Designing a minibinder against a PqqD family protein

Target, a PqqD family protein: MPQLNLLELISDDLIPVRKVQHEIINNFVVLKFKNSKKGFIDKLFFKNKKEVTYKIDLDEIGSFIWLLIDGKKSVNSLINFTSEKFGEKVEPVDQRVKLFLKQMNDNHLIILFKKEENKSINS

Starting binder: MSEGERKIEFEKDGVRITLIRDGRGRVRIIFEYNGKRSEESFTVLNLDEDLDEVAFVIAQWLFRDFYMRVRRE

Folding the sequences together gives this model.
């Protein structure tokens, strides 16, 4: 099946942001999220009502990548930092990082976006 | 699909924030504070049906950088 073709859909210039909260437990990231099928306004108004919290434990490499996500670093930057941190343990690093990001995105844990060329000049 | 461009305006800490979403996966975010303005446009890869949440999440991440920059100037 064309799993590698899906990984190539994550271009190096995409930028991730986190959608969910996390805790750090024993130096590893644990993602925490709630049922998000309600609309945006409903979530703001009805938070803390009978919601189930889901947890996902990230491994060492996943924890490192997650903590680098800041809405500024591109996929290319994440690949470079991850390669520097783990070396041969993460080869092929571009595929490993992109697979992680694809999994997070498919589970609605991050947003991937790309800046357009027509951005305005900051003050 | 029948919806075109949608716009939300609100204010946080003296910054006027405008979120514009159009079609499938395009988001424009505008911050304005004390004569200073930032406008950025994005294409979002993973489109779920709640583009309002997507735009708001991106804006939350970008707001801190804008706010800290213009408050220091």
């Amino acid at each position: 099946m064309p799993q590698l073709n899906l990984l190539e859909l994550i271009s190096d210039d995409l930028i991730p942001v986190r959608k969910v909260q996390h805790e750090i437990i024993n130096n590893f990231v644990v993602l925490k999220f709630k049922n998000s099928k309600k609309g945006f306004i409903d979530k703001l108004f009805f938070k803390n009502k009978k919601e189930v919290t889901y947890k996902i434990d990230l491994d060492e490499i996943g924890s490192f990548i997650w903590l680098l996500i800041d809405g500024k670093k591109s996929v290319n930057s994440l690949i470079n930092f991850t390669s520097e941190k783990f070396g041969e343990k993460v080869e092929p690093v571009d595929q490993r990082v992109k697979l992680f990001l694809k999994q997070m995105n498919d589970n609605h844990l991050i947003i991937l976006f790309k800046k357009e060329e027509n951005k305005s000049i900051n003050s | 699909m029948s919806e075109g461009e949608r716009k939300i305006e609100f204010e946080k800490d003296g910054v006027r924030i405008t979120l514009i979403r159009d079609g499938r996966g395009r988001v424009r975010i505008i911050f304005e504070y004390n004569g200073k303005r930032s406008e950025e446009s994005f294409t979002v890869l993973n489109l779920d049906e709640d583009l309002d949440e997507v735009a708001f999440v991106i804006a939350q991440w970008l707001f801190r950088d804008f706010y800290m920059r213009v408050r220091r100037e």

All structures and shifts in binding were computed, and none was measured.

Round 1 made the change L45A in a loop of the starting binder. Leu45 had rested against target Leu14 and Leu112, sharing a backbone hydrogen bond with the latter. The change was predicted to reduce affinity and was dropped. The variant could not be placed reliably on the target, suggesting that leucine's hydrophobic bulk helped anchor the loop.

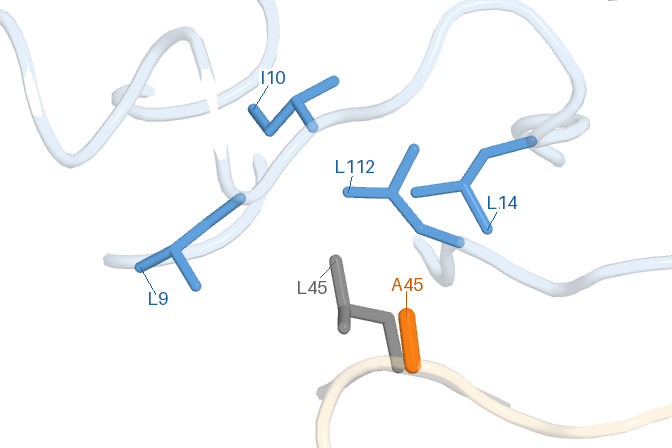
L45A near target Leu14 and Leu112, with the old side chain gray, the new one orange and target residues blue. Throughout, dashed lines are the polar contacts of just the one model drawn; the text counts only contacts that most of the models share.

Round 2 combined E40A in strand 4 with D50E in the loop. Glu40 had formed a salt bridge with target Lys115, and Asp50 a hydrogen bond to the backbone of target Phe40. The pair underperformed the starting design in modelled binding and was discarded. No dependable binding arrangement emerged, and neither change could be blamed alone.

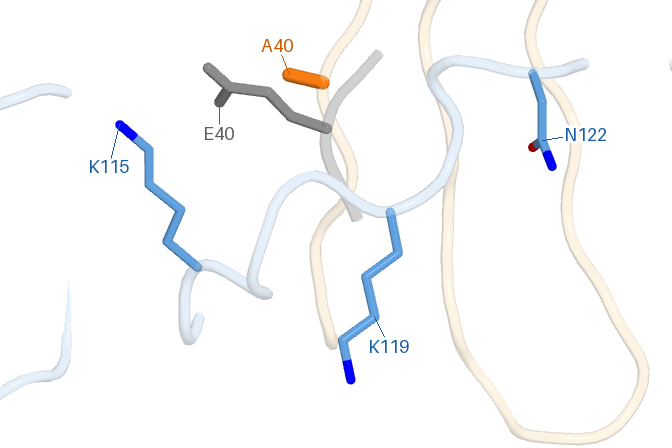
E40A near target Lys115, Lys119 and Asn122.

Round 3 tried F42I in strand 4, where phenylalanine lay against target Phe113 and Lys115. Predicted affinity increased, making this variant the current lead. Ile42 kept both contacts, while binder Glu40 lost its salt bridge. The contacts did not explain the gain, though isoleucine's preference for strands may have helped.

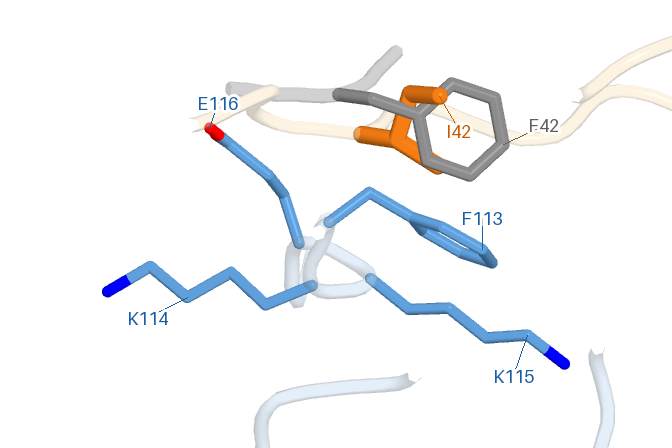
F42I near target Phe113 and Lys115.

Round 4 introduced S41R next door. Ser41 had touched target Glu116, paired with its backbone and hydrogen-bonded to target Asn118. Built into the current lead, the change tightened predicted binding and was kept. Arg41 retained the Glu116 contacts, lost the Asn118 bond and sat near the like charge of target Lys119, leaving no evident reason for the improvement.

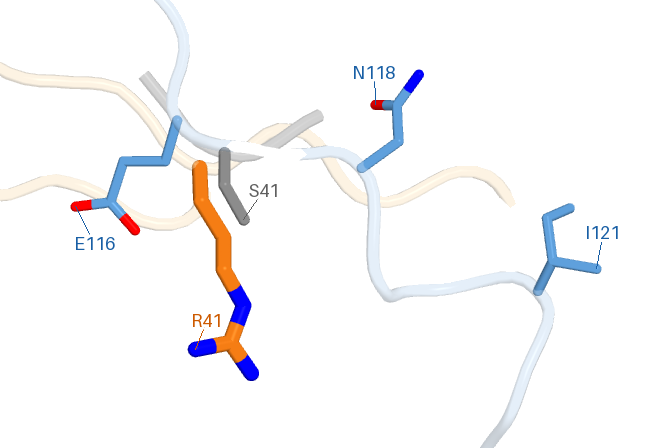
S41R near target Glu116 and Asn118.

Round 5 joined the reversal R41S, opposite target Glu116, to V54I, W61H and D65E in the helix. Val54 had touched target Ile111, and Asp65 had formed a salt bridge with target Lys72. Trp61 had covered target Val17, Arg18 and Asp70, hydrogen-bonding to the Arg18 backbone. The set was computed to lower affinity and was dropped. Ser41 and Ile54 kept the Glu116 and Ile111 contacts, but His61 reached only Val17 and Glu65 merely grazed Lys72, so these last two changes were the likelier causes.

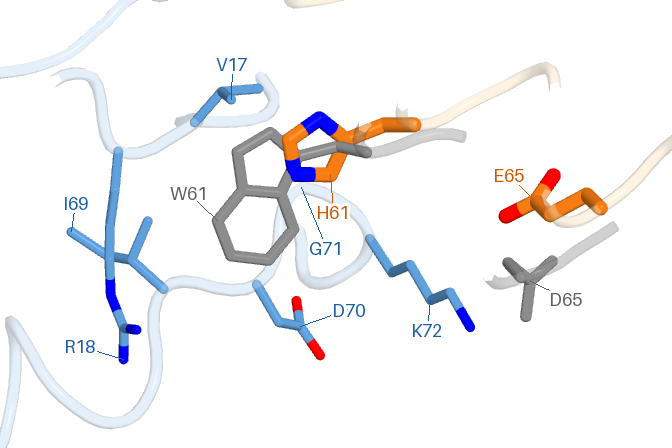
W61H and D65E near target Val17, Arg18, Asp70 and Lys72.

Round 6 paired W61F with L62K, replacing the same tryptophan and a helix leucine that brushed target Gly71. In predicted binding, the pair fell behind the current lead, which stood. Phe61 touched only target Asp70, and Lys62 found no lasting partner. Losing the tryptophan's broad ring and hydrogen bond donor plausibly contributed.

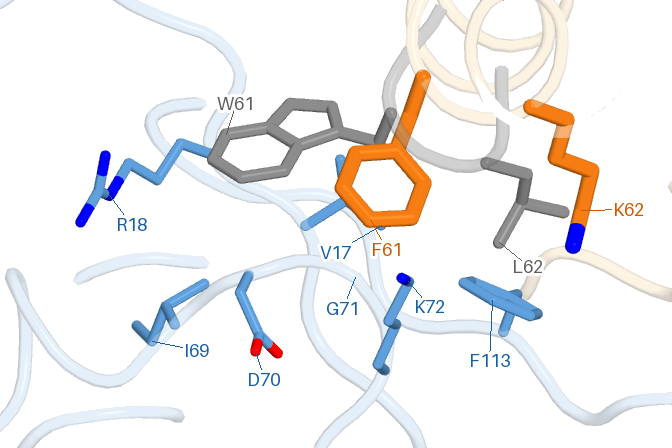
W61F and L62K near target Arg18, Asp70 and Gly71.

Round 7 tested N46Q in the loop. Asn46 had hydrogen-bonded to target Asn105 and the backbones of Ile110 and Ile111's other neighbour, Leu112, while leaning on Ile111 itself. Modelled affinity decreased, so asparagine stayed. Gln46 kept only the backbone bonds, suggesting that an extra methylene spoiled a close polar fit.

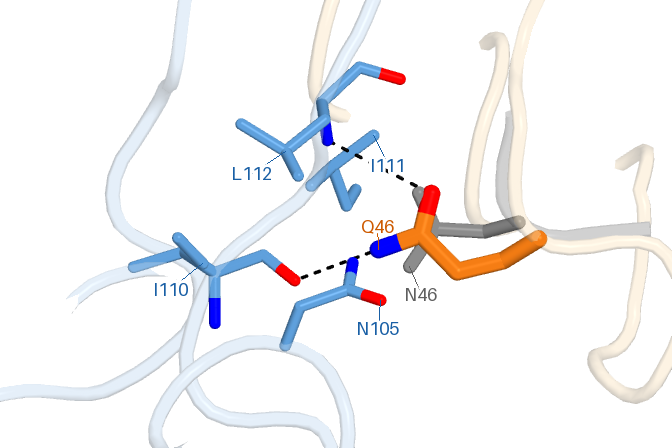
N46Q near target Asn105, Ile110, Ile111 and Leu112.

Round 8 made E40H and W61H. Glu40 had only skimmed target Lys115, whereas Trp61 lay across target Val17, Arg18 and Asp70. Added to the current lead, the changes loosened predicted binding and were set aside. His40 held no stable contact. His61 touched Val17 and bonded to the backbone of Asp70 instead of Arg18, perhaps too little to replace the larger ring.

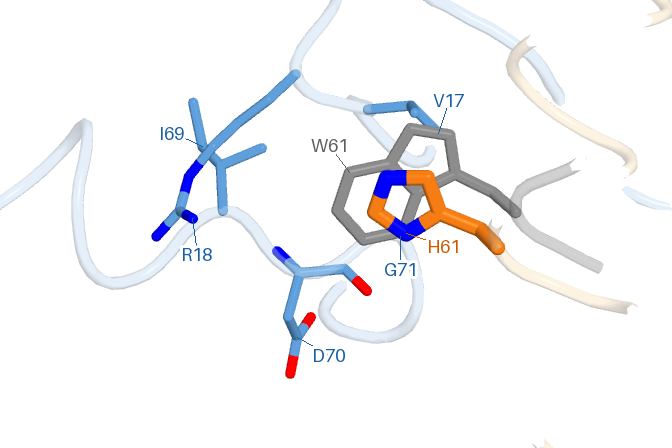
W61H near target Val17, Arg18 and Asp70.

Round 9 brought V54N and V57I into the helix, where both valines touched target Ile111. The pair was predicted to enhance affinity and was carried forward. Both residues kept that contact and also reached target Lys19, Asn54 through a hydrogen bond and Ile57 through packing. Lysine offers a charged tip and a hydrocarbon stem, so either change could have helped.

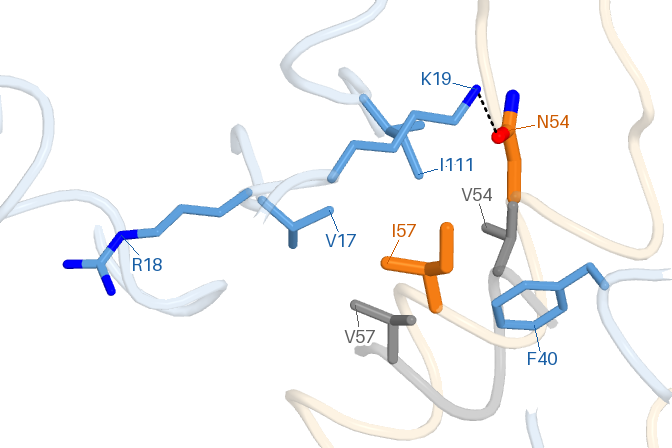
V54N and V57I near target Lys19 and Ile111.

Round 10 combined N46L with R69N. Loop residue Asn46 had hydrogen-bonded to target Asn105, while helix residue Arg69 had no regular partner on the target. The variant trailed the current lead by a wide margin in computed binding and was rejected. Neither new residue engaged the target steadily. Binder Asp48 gained contacts with target His108, but binder Thr43 lost its bond to Glu116, and binder Glu49 its bonds to Lys19 and His108. Leucine's side chain cannot hydrogen-bond, which probably unsettled the loop.

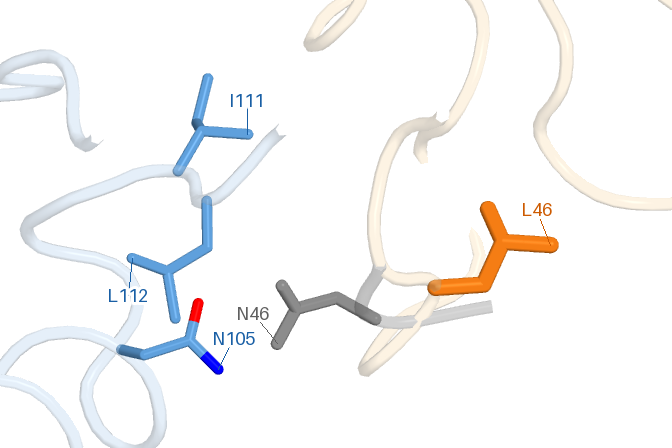
N46L near target Asn105, Ile111 and Leu112.

Round 11 made E40D in strand 4 and Q60M, W61Y and L62F in the helix. Glu40 had grazed target Lys115, Gln60 had no consistent contact, Trp61 had covered target Val17, Arg18 and Asp70, and Leu62 had scarcely reached target Gly71, Phe113 and Lys115. Predicted affinity rose, and all four changes entered the current lead. Tyr61 lay on Val17, Asp70 and Gly71 and preserved the Arg18 backbone bond, while Phe62 settled against Phe113 and Lys115. Asp40 and Met60 added no contacts, and binder Thr43 lost its bond to target Glu116. The aromatic pair seemed the likeliest source of the gain, though neither was tested alone.

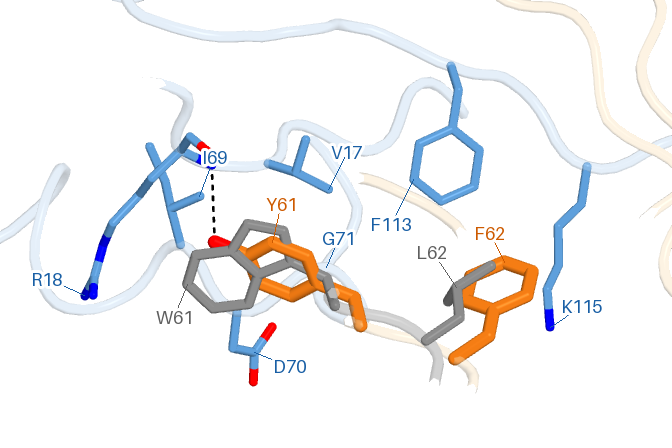
W61Y and L62F near target Val17, Arg18, Asp70, Phe113 and Lys115.

Round 12 tried N54I. Asn54 had hydrogen-bonded to target Lys19 and touched Ile111. Placed in the current lead, the change greatly weakened modelled binding and was dropped. Ile54 still met Ile111 but could not bond to Lys19, and binder Ile58 lost contact with target Val17. The polar amide apparently mattered more here than added hydrophobic surface.

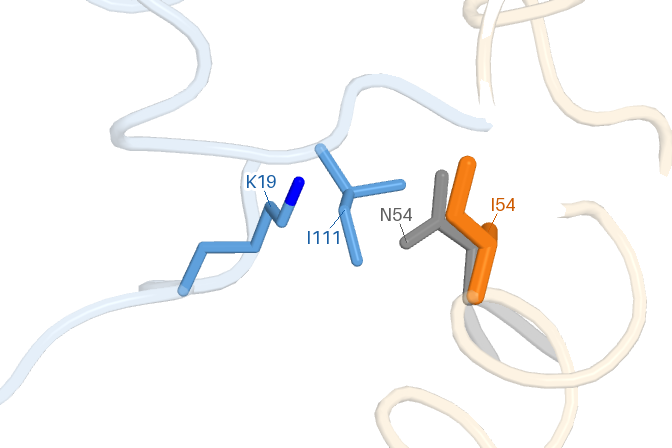
N54I near target Lys19 and Ile111.

Round 13 tested I42V in strand 4, where isoleucine rested on target Phe113 and Lys115. The change was predicted to be roughly neutral for affinity, and Ile42 stayed. Valine kept both contacts, although binder Ile58 slipped off target Val17. Either beta-branched side chain seemed to suit this position.

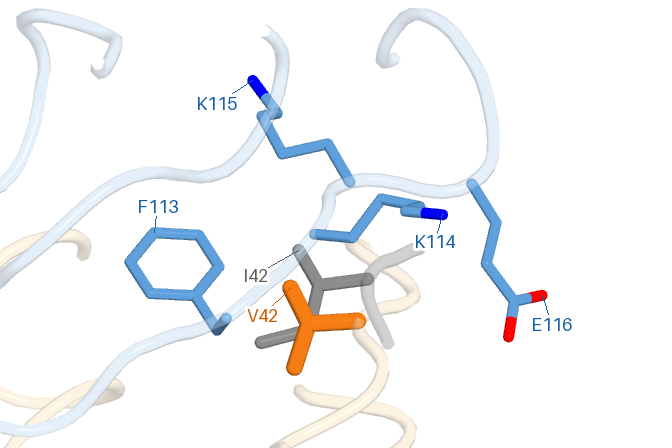
I42V near target Phe113 and Lys115.

Round 14 paired E53Q with I57L in the helix. Glu53 had lightly touched target Lys19, and Ile57 had sat against Lys19 and Ile111. The pair underperformed the current lead in predicted binding and was not kept. Gln53 had no steady partner, and Leu57 additionally reached target Val17. Binder Ile58 lost its own Val17 contact and Tyr61 its bond to target Arg18, so leucine may have crowded its neighbours.

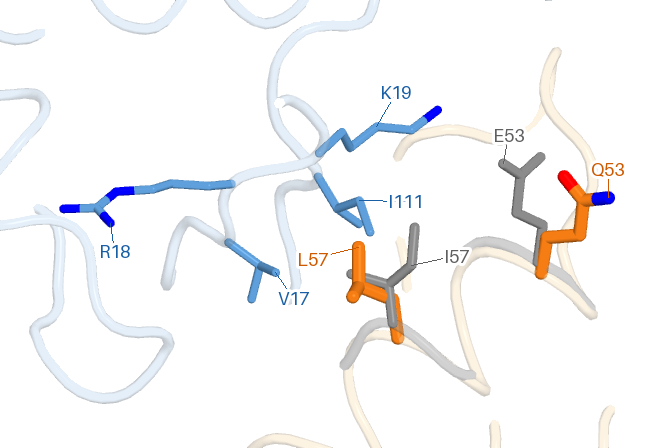
E53Q and I57L near target Val17, Arg18, Lys19 and Ile111.

Round 15 combined D40P, I42V, N54A and Y61F. Asp40 had brushed target Lys115, Ile42 had touched target Phe113 and Lys115, and Asn54 and Tyr61 had hydrogen-bonded to target Lys19 and Arg18, respectively. Computed affinity fell sharply, and the current lead stood. Ala54 and Phe61 kept their packing without those bonds, and Pro40 and Val42 let go of Lys115. Binder Glu53 and Ile57 gained contacts with target Lys19 and Val17, but binder Leu45 parted from Leu14, and Asn46 from Ile110 and Ile111. The missing bonds and a proline in the strand were both plausible causes.

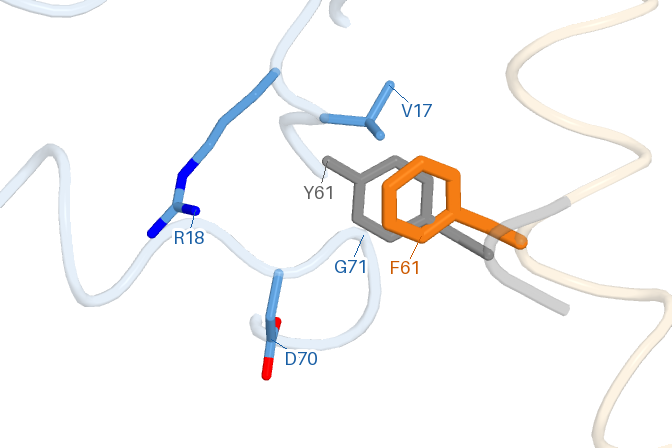
Y61F near target Val17, Arg18, Asp70 and Gly71.

Round 16 made D48R in the loop, where aspartate only just reached target His108. Introduced into the current lead, it loosened predicted binding severely and was discarded. Arg48 made no lasting contact. Binder Thr43 regained its bond to target Glu116, but Asn46 lost its hold on target Ile110, Ile111 and Leu112. Asp48 may therefore have supported the loop's shape.

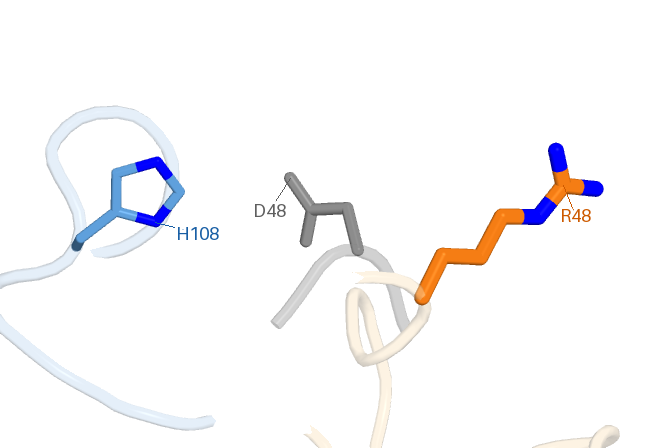
D48R near target His108.

Round 17 tried E49W in the loop. Glu49 had formed a salt bridge with target Lys19, and both touched and hydrogen-bonded to target His108. The change was predicted to reduce affinity greatly and was dropped. Trp49 kept only the packing against His108, and binder Asn46 lost its bond to target Ile110. Bulk was apparently no substitute for a carboxylate between these polar partners.

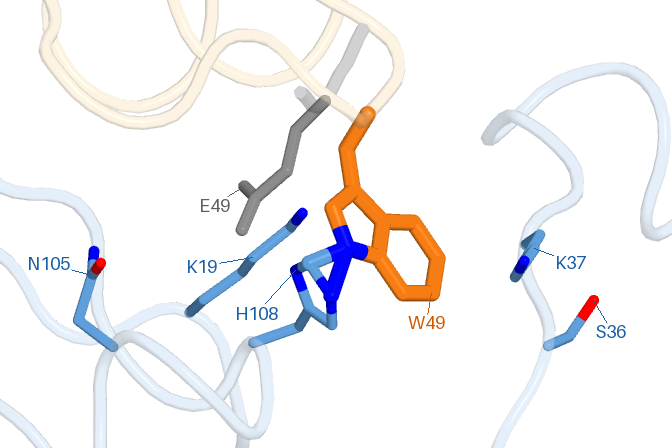
E49W near target Lys19 and His108.

Round 18 tested R41D in strand 4, where arginine touched target Glu116 and paired with its backbone. The variant roughly matched the current lead in modelled binding, so Arg41 stayed. Asp41 kept both interactions, and binder Arg26 and Thr43 gained contacts with Glu116. Tolerance of a charge reversal suggested that the earlier gain from arginine did not depend on positive charge.

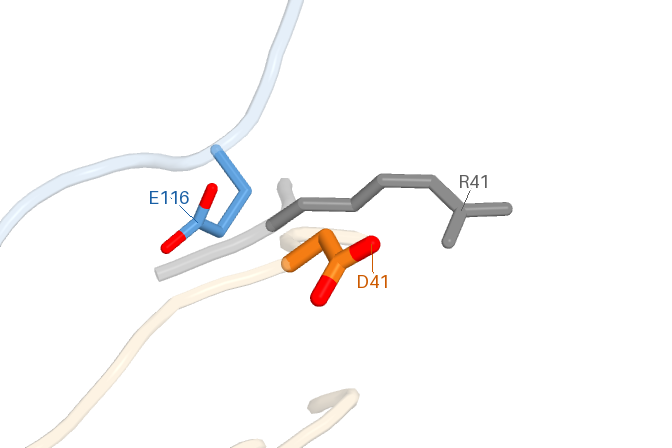
R41D near target Glu116.

The best design came from round 11 and was predicted to bind far better than the start. It carried E40D, S41R, F42I, V54N, V57I, Q60M, W61Y and L62F.

Final binder: MSEGERKIEFEKDGVRITLIRDGRGRVRIIFEYNGKRSEDRITVLNLDEDLDENAFIIAMYFFRDFYMRVRRE

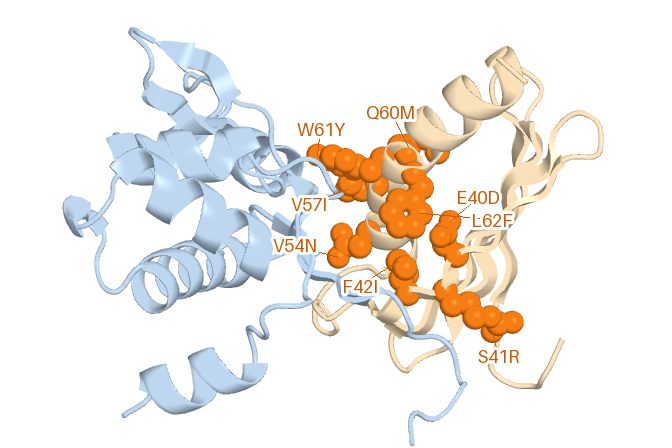
The final complex, with the target pale blue, the binder pale orange and side chains that differ from the start as orange spheres.

Against this target, the predictions favored a binder strand pairing with the backbone of target Glu116 and Lys114 through positions 41 and 43. Position 41 accepted arginine or aspartate, and position 42 isoleucine or valine. In the loop, they favored leucine at 45 against target Leu14 and Leu112, asparagine at 46 for target Asn105 and the nearby backbone, aspartate at 48, and glutamate at 49 between target Lys19 and His108.

Along the helix, the favored design had asparagine at 54 bonding to target Lys19, isoleucines at 57 and 58 over target Ile111, and a large aromatic hydrogen bond donor at 61 reaching the target's Arg18 backbone. Phenylalanine at 62 against target Phe113 and Lys115, and aspartate at 65 beside target Lys72, completed the interface, though positions 57, 61, 62 and 65 were varied only in combinations and 58 not at all. The predictions argued against trimming Leu45 or lengthening Asn46, and most strongly against arginine at 48 and designs that traded the polar groups at 46, 49 or 54 for hydrophobic ones.